The target is the molybdopterin synthase sulfur carrier subunit from Coprothermobacter.

Target sequence: MLVNVLYFGHLREATSKEKETLEVSSEATLGTLIELLEQKYGPEYRRAMDAIRGLRILIDGRDSSILGGTDASLKEGCTVVFLPPIAGG

Starting nanobody, numbered sequentially along the chain: QVQLVESGGGLVQAGGSLRLSCAASGRTSSLFRMGWFRQAPGKEREFVAAIGLGLGIAYYADSVKGRFTISRDNAKNTVYLQMNSLKPEDTAVYYCAALEYYMGGGLTEEGFPYWGQGTQVTVSS

All structures and outcomes here are computed predictions, not measurements.

## Mutant 1

What does G54H+Y102P do to the starting design?

Result: Predicted binding is stronger, and this mutant becomes the baseline. In CDR2, His54 keeps glycine's backbone hydrogen bond to target Glu35, adds hydrogen bonds to Thr29 and Thr70, and rests against Gly31, Thr70 and Asp71. In CDR3, Pro102 gives up most of tyrosine's contact with target Leu55. Histidine plausibly supplies the gain, but the substitutions are not tested separately.

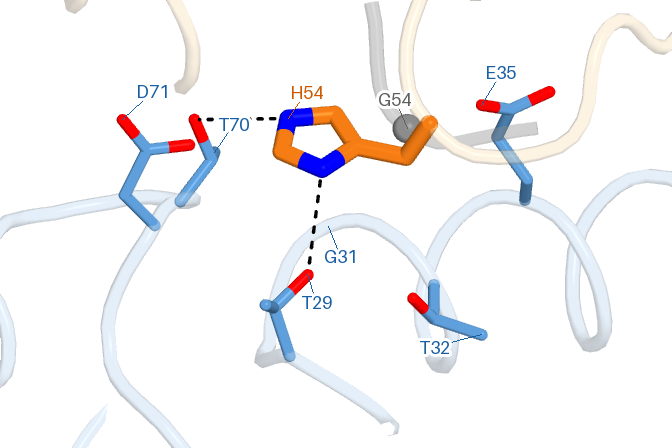
G54H beside target Thr29, Glu35, Thr70 and Asp71, with the old side chain gray, the new one orange and target residues blue. Throughout, dashed lines are the polar contacts of just the one model drawn; the text counts only contacts that most of the models share.

## Mutant 2

How does F32H+Y101R compare with the baseline?

Result: The pair is expected to hurt greatly. His32 in CDR1 gains a hydrogen bond to target Glu38 but loses phenylalanine's contacts with Gly31 and Thr70. Arg101 in CDR3 only grazes target Thr70, whereas tyrosine also lies against Ile34, Met49 and Ile57, a nonpolar patch that probably suits a charge poorly.

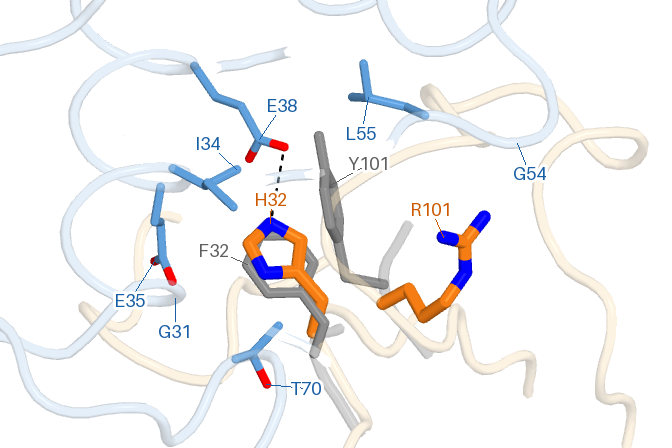
F32H+Y101R with target Ile34, Glu35, Glu38 and Thr70.

## Mutant 3

What follows from G52S in CDR2?

Result: Predicted binding is much weaker. Glycine scarcely meets target Glu35, while serine hydrogen-bonds to it. However, binder Ile57 loses its backbone bond to Glu35, and binder His54, despite gaining other contacts, loses target Thr29 and Asp71. Even a small side chain may disturb the loop's fit.

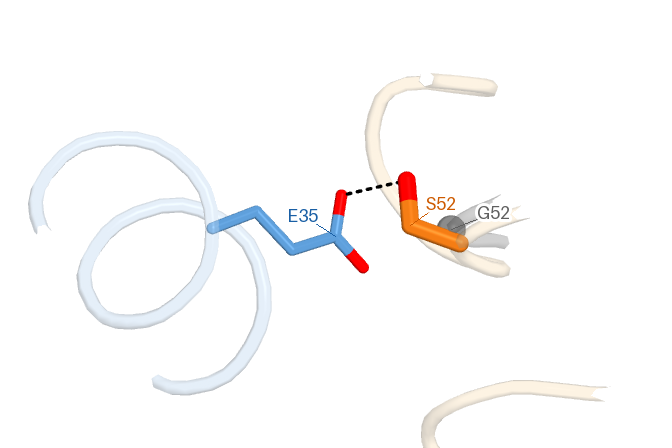
G52S beside target Glu35.

## Mutant 4

How does the substitution F32L fare?

Result: It is predicted to be very damaging. Leucine still reaches target Ile34 and Thr70, but not Gly31, Glu35 or Glu38. Being hydrophobic seems insufficient here, as phenylalanine's broad ring covers more of the target helix.

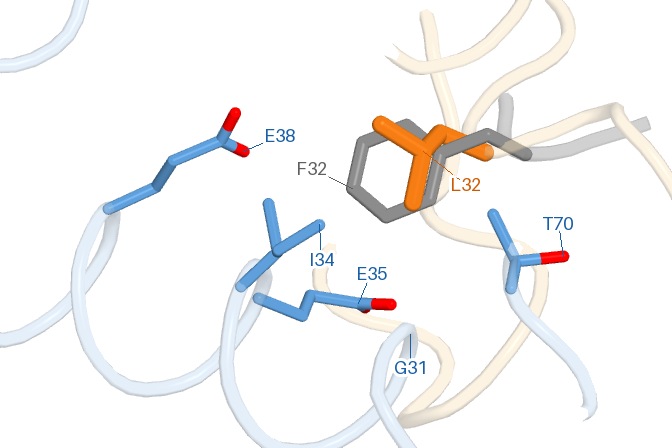
F32L with target Gly31, Ile34, Glu35, Glu38 and Thr70.

## Mutant 5

What happens when L55A shortens a CDR2 side chain?

Result: The substitution is expected to help, and it joins the baseline. Ala55 loses contact with target Leu36 but stays against Thr32 and Glu35 and keeps its backbone bond to Glu35. Binder Ile57 now reaches Leu36, which suggests that the smaller residue lets the loop settle more comfortably.

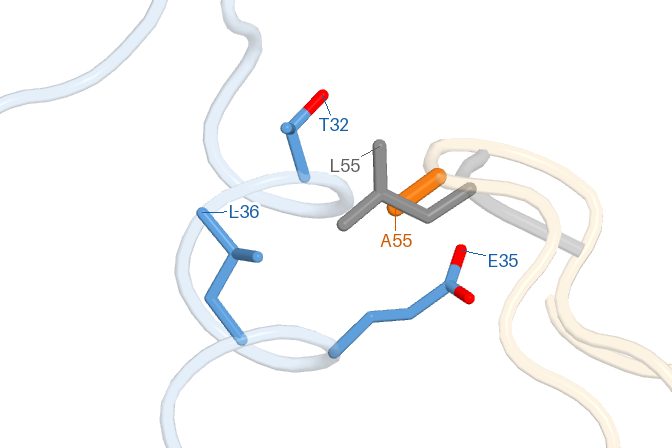
L55A with target Thr32, Glu35 and Leu36.

## Mutant 6

What is the effect of H54R+P102L?

Result: Predicted binding is far weaker. The mutant cannot be placed reliably on the target, so there are no new contacts to interpret. In the baseline, Pro102 has no consistent partner, while His54 bonds to target Thr29 and Thr70. Losing histidine is a plausible cause, though either substitution could be responsible.

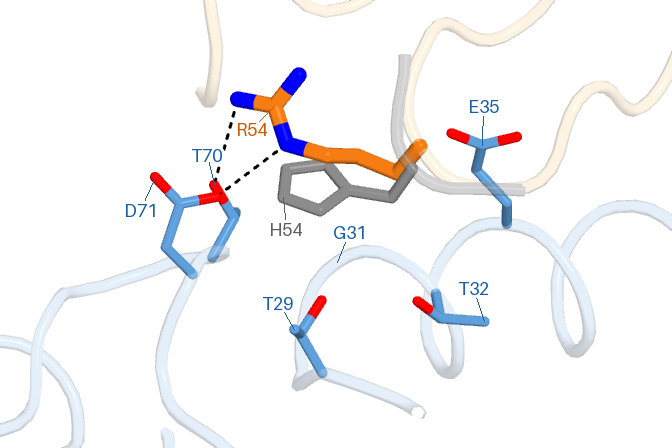
H54R with target Thr29, Glu35, Thr70 and Asp71.

## Mutant 7

How does the design respond to Y101F+M103G in CDR3?

Result: The pair is predicted to be advantageous, and both substitutions are carried forward. In the baseline containing Ala55, neither Tyr101 nor Met103 holds a consistent contact. Phe101 now sits against target Ile34, Met49, Ile57 and Thr70, and the Gly103 backbone bonds to target Asp50. Binder Gly105 switches its backbone bond from Asp50 to target Arg46. A ring without a hydroxyl may suit the largely nonpolar patch, and glycine may ease the loop's turn, but their contributions cannot be separated.

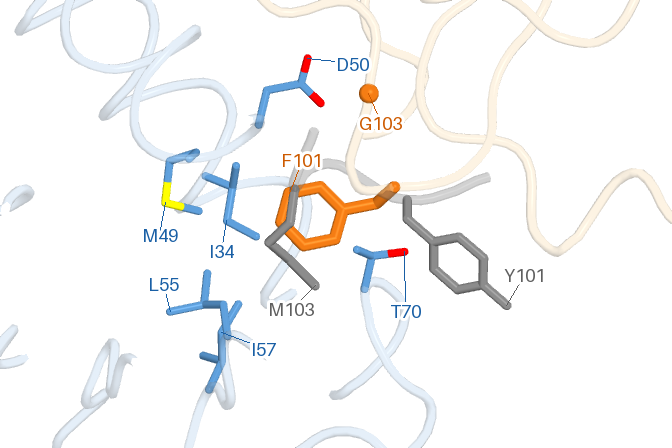
Y101F+M103G with target Ile34, Met49, Asp50 and Ile57.

## Mutant 8

What does G106W+L107Q do farther along CDR3?

Result: Predicted binding is weaker. The original Gly106 and Leu107 only brush target Arg47 and Arg46, respectively. Trp106 leans on Arg46, Gln107 finds no lasting partner, and binder Gly105 loses its backbone bond to Arg46. The added packing apparently fails to make up for the disturbance.

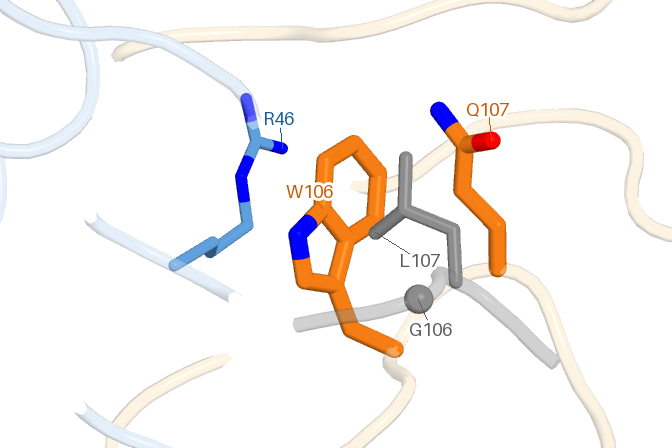
G106W+L107Q near target Arg46, with the old binder laid onto the new pose.

## Mutant 9

What comes of introducing a negative charge with G105E?

Result: It is expected to hurt. Glycine's backbone bond to target Arg46 disappears, and glutamate makes only a glancing contact with Asp50. Binder Gly103 also loses its bond to Asp50, and binder Tyr59 leaves Arg46. The loop may need a backbone shape that glycine adopts more easily.

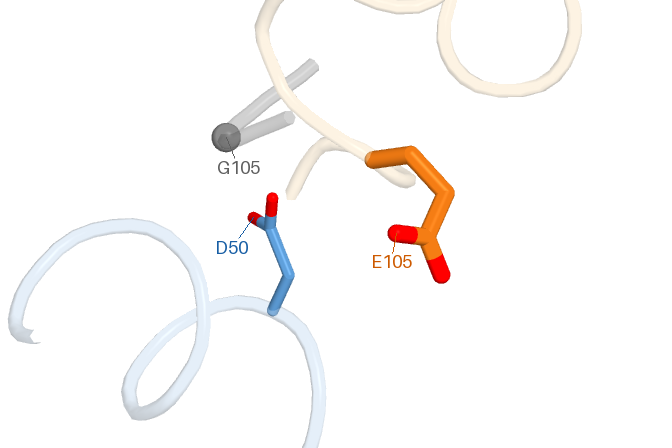
G105E near target Asp50, with the old binder laid onto the new pose.

## Mutant 10

How does F32M+G105D fare?

Result: The combination is predicted to be severely damaging. Met32 keeps target Gly31, Ile34 and Thr70 but loses Glu35. Asp105 trades the backbone bond to target Arg46 for a salt bridge with Arg47. Binder Gly56 and Ile57 lose their bonds to Glu35, and binder Arg33 comes close to the like-charged Arg46. These costs probably outweigh the new salt bridge.

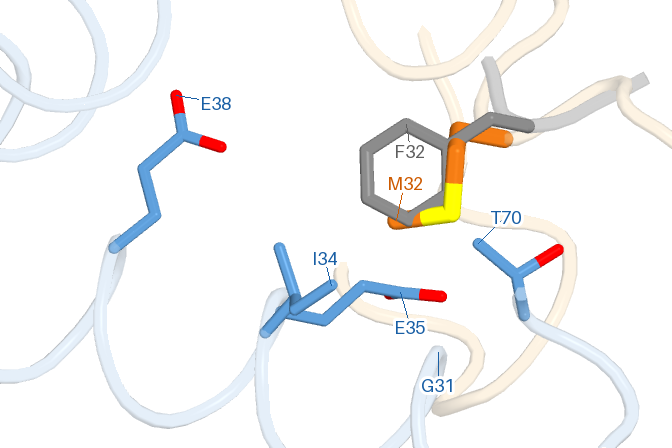
F32M with target Gly31, Ile34, Glu35 and Thr70.

## Mutant 11

What does L53R+H54N do in CDR2?

Result: Predicted binding is much weaker. Arg53 forms a salt bridge with target Asp71 in place of leucine's backbone bond to Glu35. Asn54 bonds to target Thr29, Asp71 and Glu35 but lacks histidine's hold on Thr70. Meanwhile, binder Phe101 leaves target Ile34, Met49 and Ile57, a loss that the new polar contacts seem unable to offset.

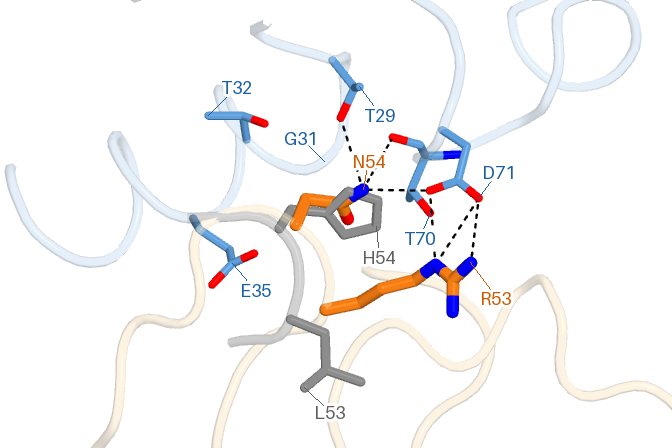
L53R+H54N with target Thr29, Glu35, Thr70 and Asp71.

## Mutant 12

How does F101L+L107A compare with the baseline?

Result: It is expected to hurt substantially. Leu101 retains target Ile34 and Thr70 but not Met49 or Ile57, probably because it has less reach than phenylalanine. Position 107 swaps a faint contact with target Arg46 for one with Asp50, and binder Gly103 and Gly105 lose their backbone bonds to the target. Both substitutions may contribute.

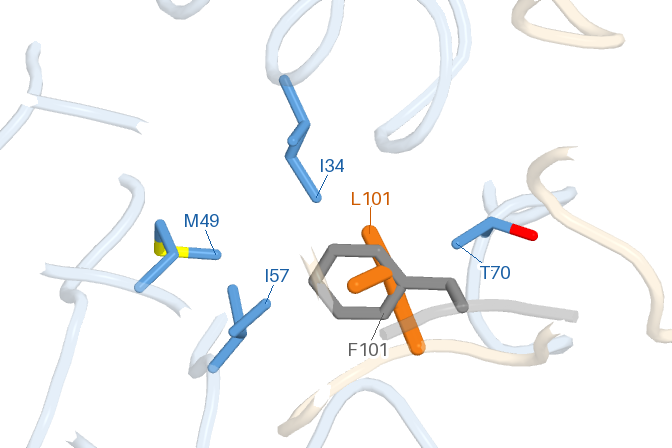
F101L with target Ile34, Met49, Ile57 and Thr70.

## Mutant 13

What follows from G56S in CDR2?

Result: Predicted binding is far weaker. Serine bonds to target Glu35 through its side chain, where glycine uses its backbone, and the nanobody shifts position. Binder Ser30 gains bonds to target Thr70 and Asp71, but binder Phe32 leaves Gly31 and Glu35, and His54 loses target Thr29. Glycine appears important to how the loop sits.

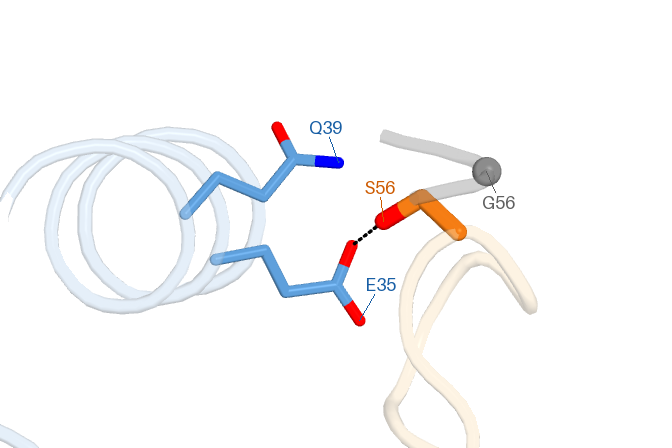
G56S with target Glu35 and Gln39.

## Mutant 14

What is the effect of I57V+L107K?

Result: The pair is predicted to be highly damaging. The shorter Val57 in CDR2 keeps target Glu35 and Gln39 but loses Leu36. Lys107 gives up leucine's light contact with target Arg46, and the backbone bonds from binder Gly103 and Gly105 vanish. Lost packing and repulsion between lysine and Arg46 are both possible causes.

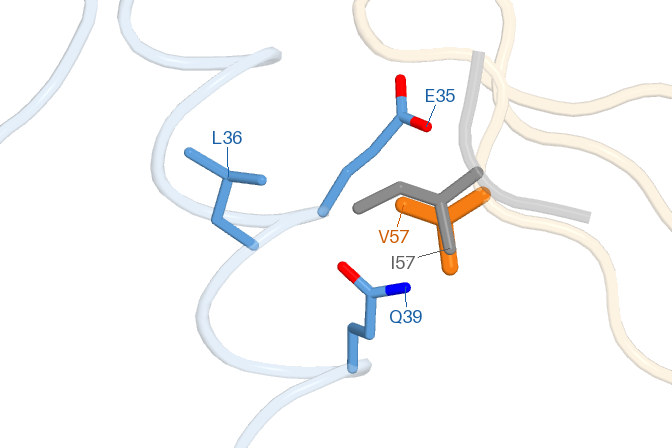
I57V with target Glu35, Leu36 and Gln39.

## Mutant 15

How does the design respond to G52E?

Result: This substitution is expected to hurt greatly. No reliable arrangement of the complex emerges, so contacts cannot explain the outcome. Gly52 lies just within reach of target Glu35, and since neutral serine also fares badly, crowding or backbone strain is plausible, perhaps compounded here by charge repulsion.

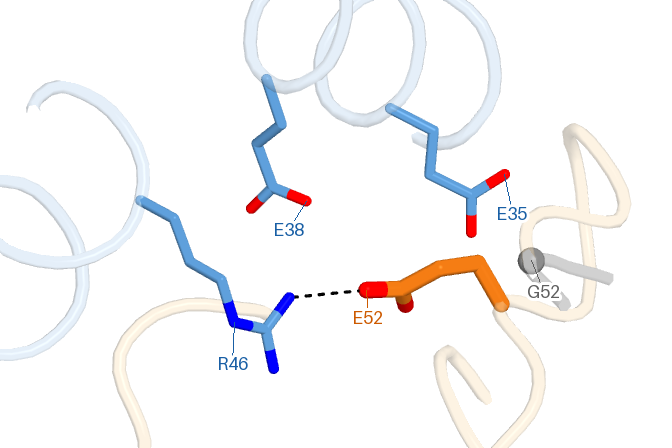
G52E with target Glu35, Glu38 and Arg46.

## Mutant 16

What does L53Y do?

Result: Predicted binding is weaker. Tyr53 preserves the backbone bond to target Glu35, but binder Phe101 leaves target Ile34, Met49 and Ile57 as binder Pro102 moves onto Ile34 and Thr70. The same exchange accompanies L53R+H54N, suggesting that a larger residue at 53 indirectly unsettles CDR3.

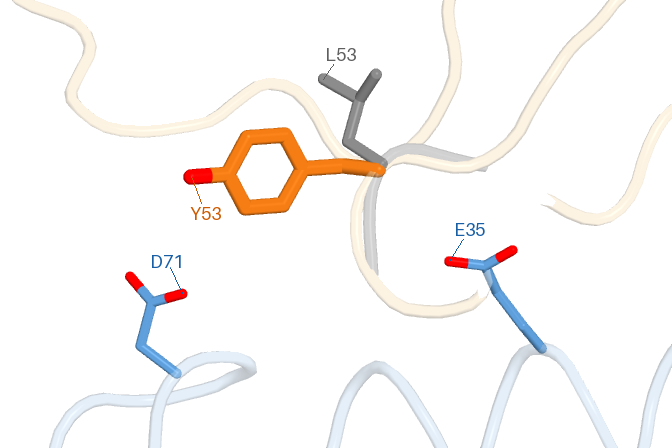
L53Y with target Glu35 and Asp71.

## What the predictions favor

The best design is mutant 7, which carries G54H+L55A+Y101F+Y102P+M103G. Its predicted binding is far stronger than that of the starting design, and its interface is modelled with confidence.

Its sequence: QVQLVESGGGLVQAGGSLRLSCAASGRTSSLFRMGWFRQAPGKEREFVAAIGLHAGIAYYADSVKGRFTISRDNAKNTVYLQMNSLKPEDTAVYYCAALEFPGGGGLTEEGFPYWGQGTQVTVSS

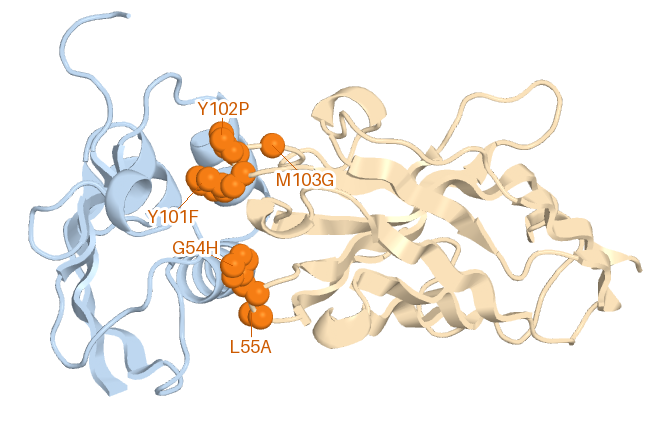
The whole final complex, with the target pale blue, the binder pale orange and side chains that differ from the start as orange spheres.

The predictions favor a compact CDR2 whose backbone, from binder position 53 through 57, hydrogen-bonds to target Glu35. Among the residues tried, that means glycine at 52 and 56, leucine at 53 and a small alanine at 55. The best design also uses His54 to reach target Thr29 and Thr70, and Ile57 to cover target Leu36 and Gln39.

Broad nonpolar rings are favored at binder positions 32 and 101, with Phe32 against the target helix around Ile34 and Phe101 on the patch formed by target Ile34, Met49 and Ile57. Binder Arg33 pairs with target Glu38, and binder Tyr59 rests on Arg46, though neither is varied. Glycines at binder positions 103 and 105 offer backbone bonds to target Asp50 and Arg46. The preferences at 54, 57, 101 and 103 rest on paired substitutions and are less certain.

The predictions disfavor side chains at binder positions 52 and 56, larger residues at 53, replacement of either interface phenylalanine, and acidic residues at 105. An added hydrogen bond or salt bridge is not expected to help when it comes at the cost of the backbone bonds or the aromatic packing.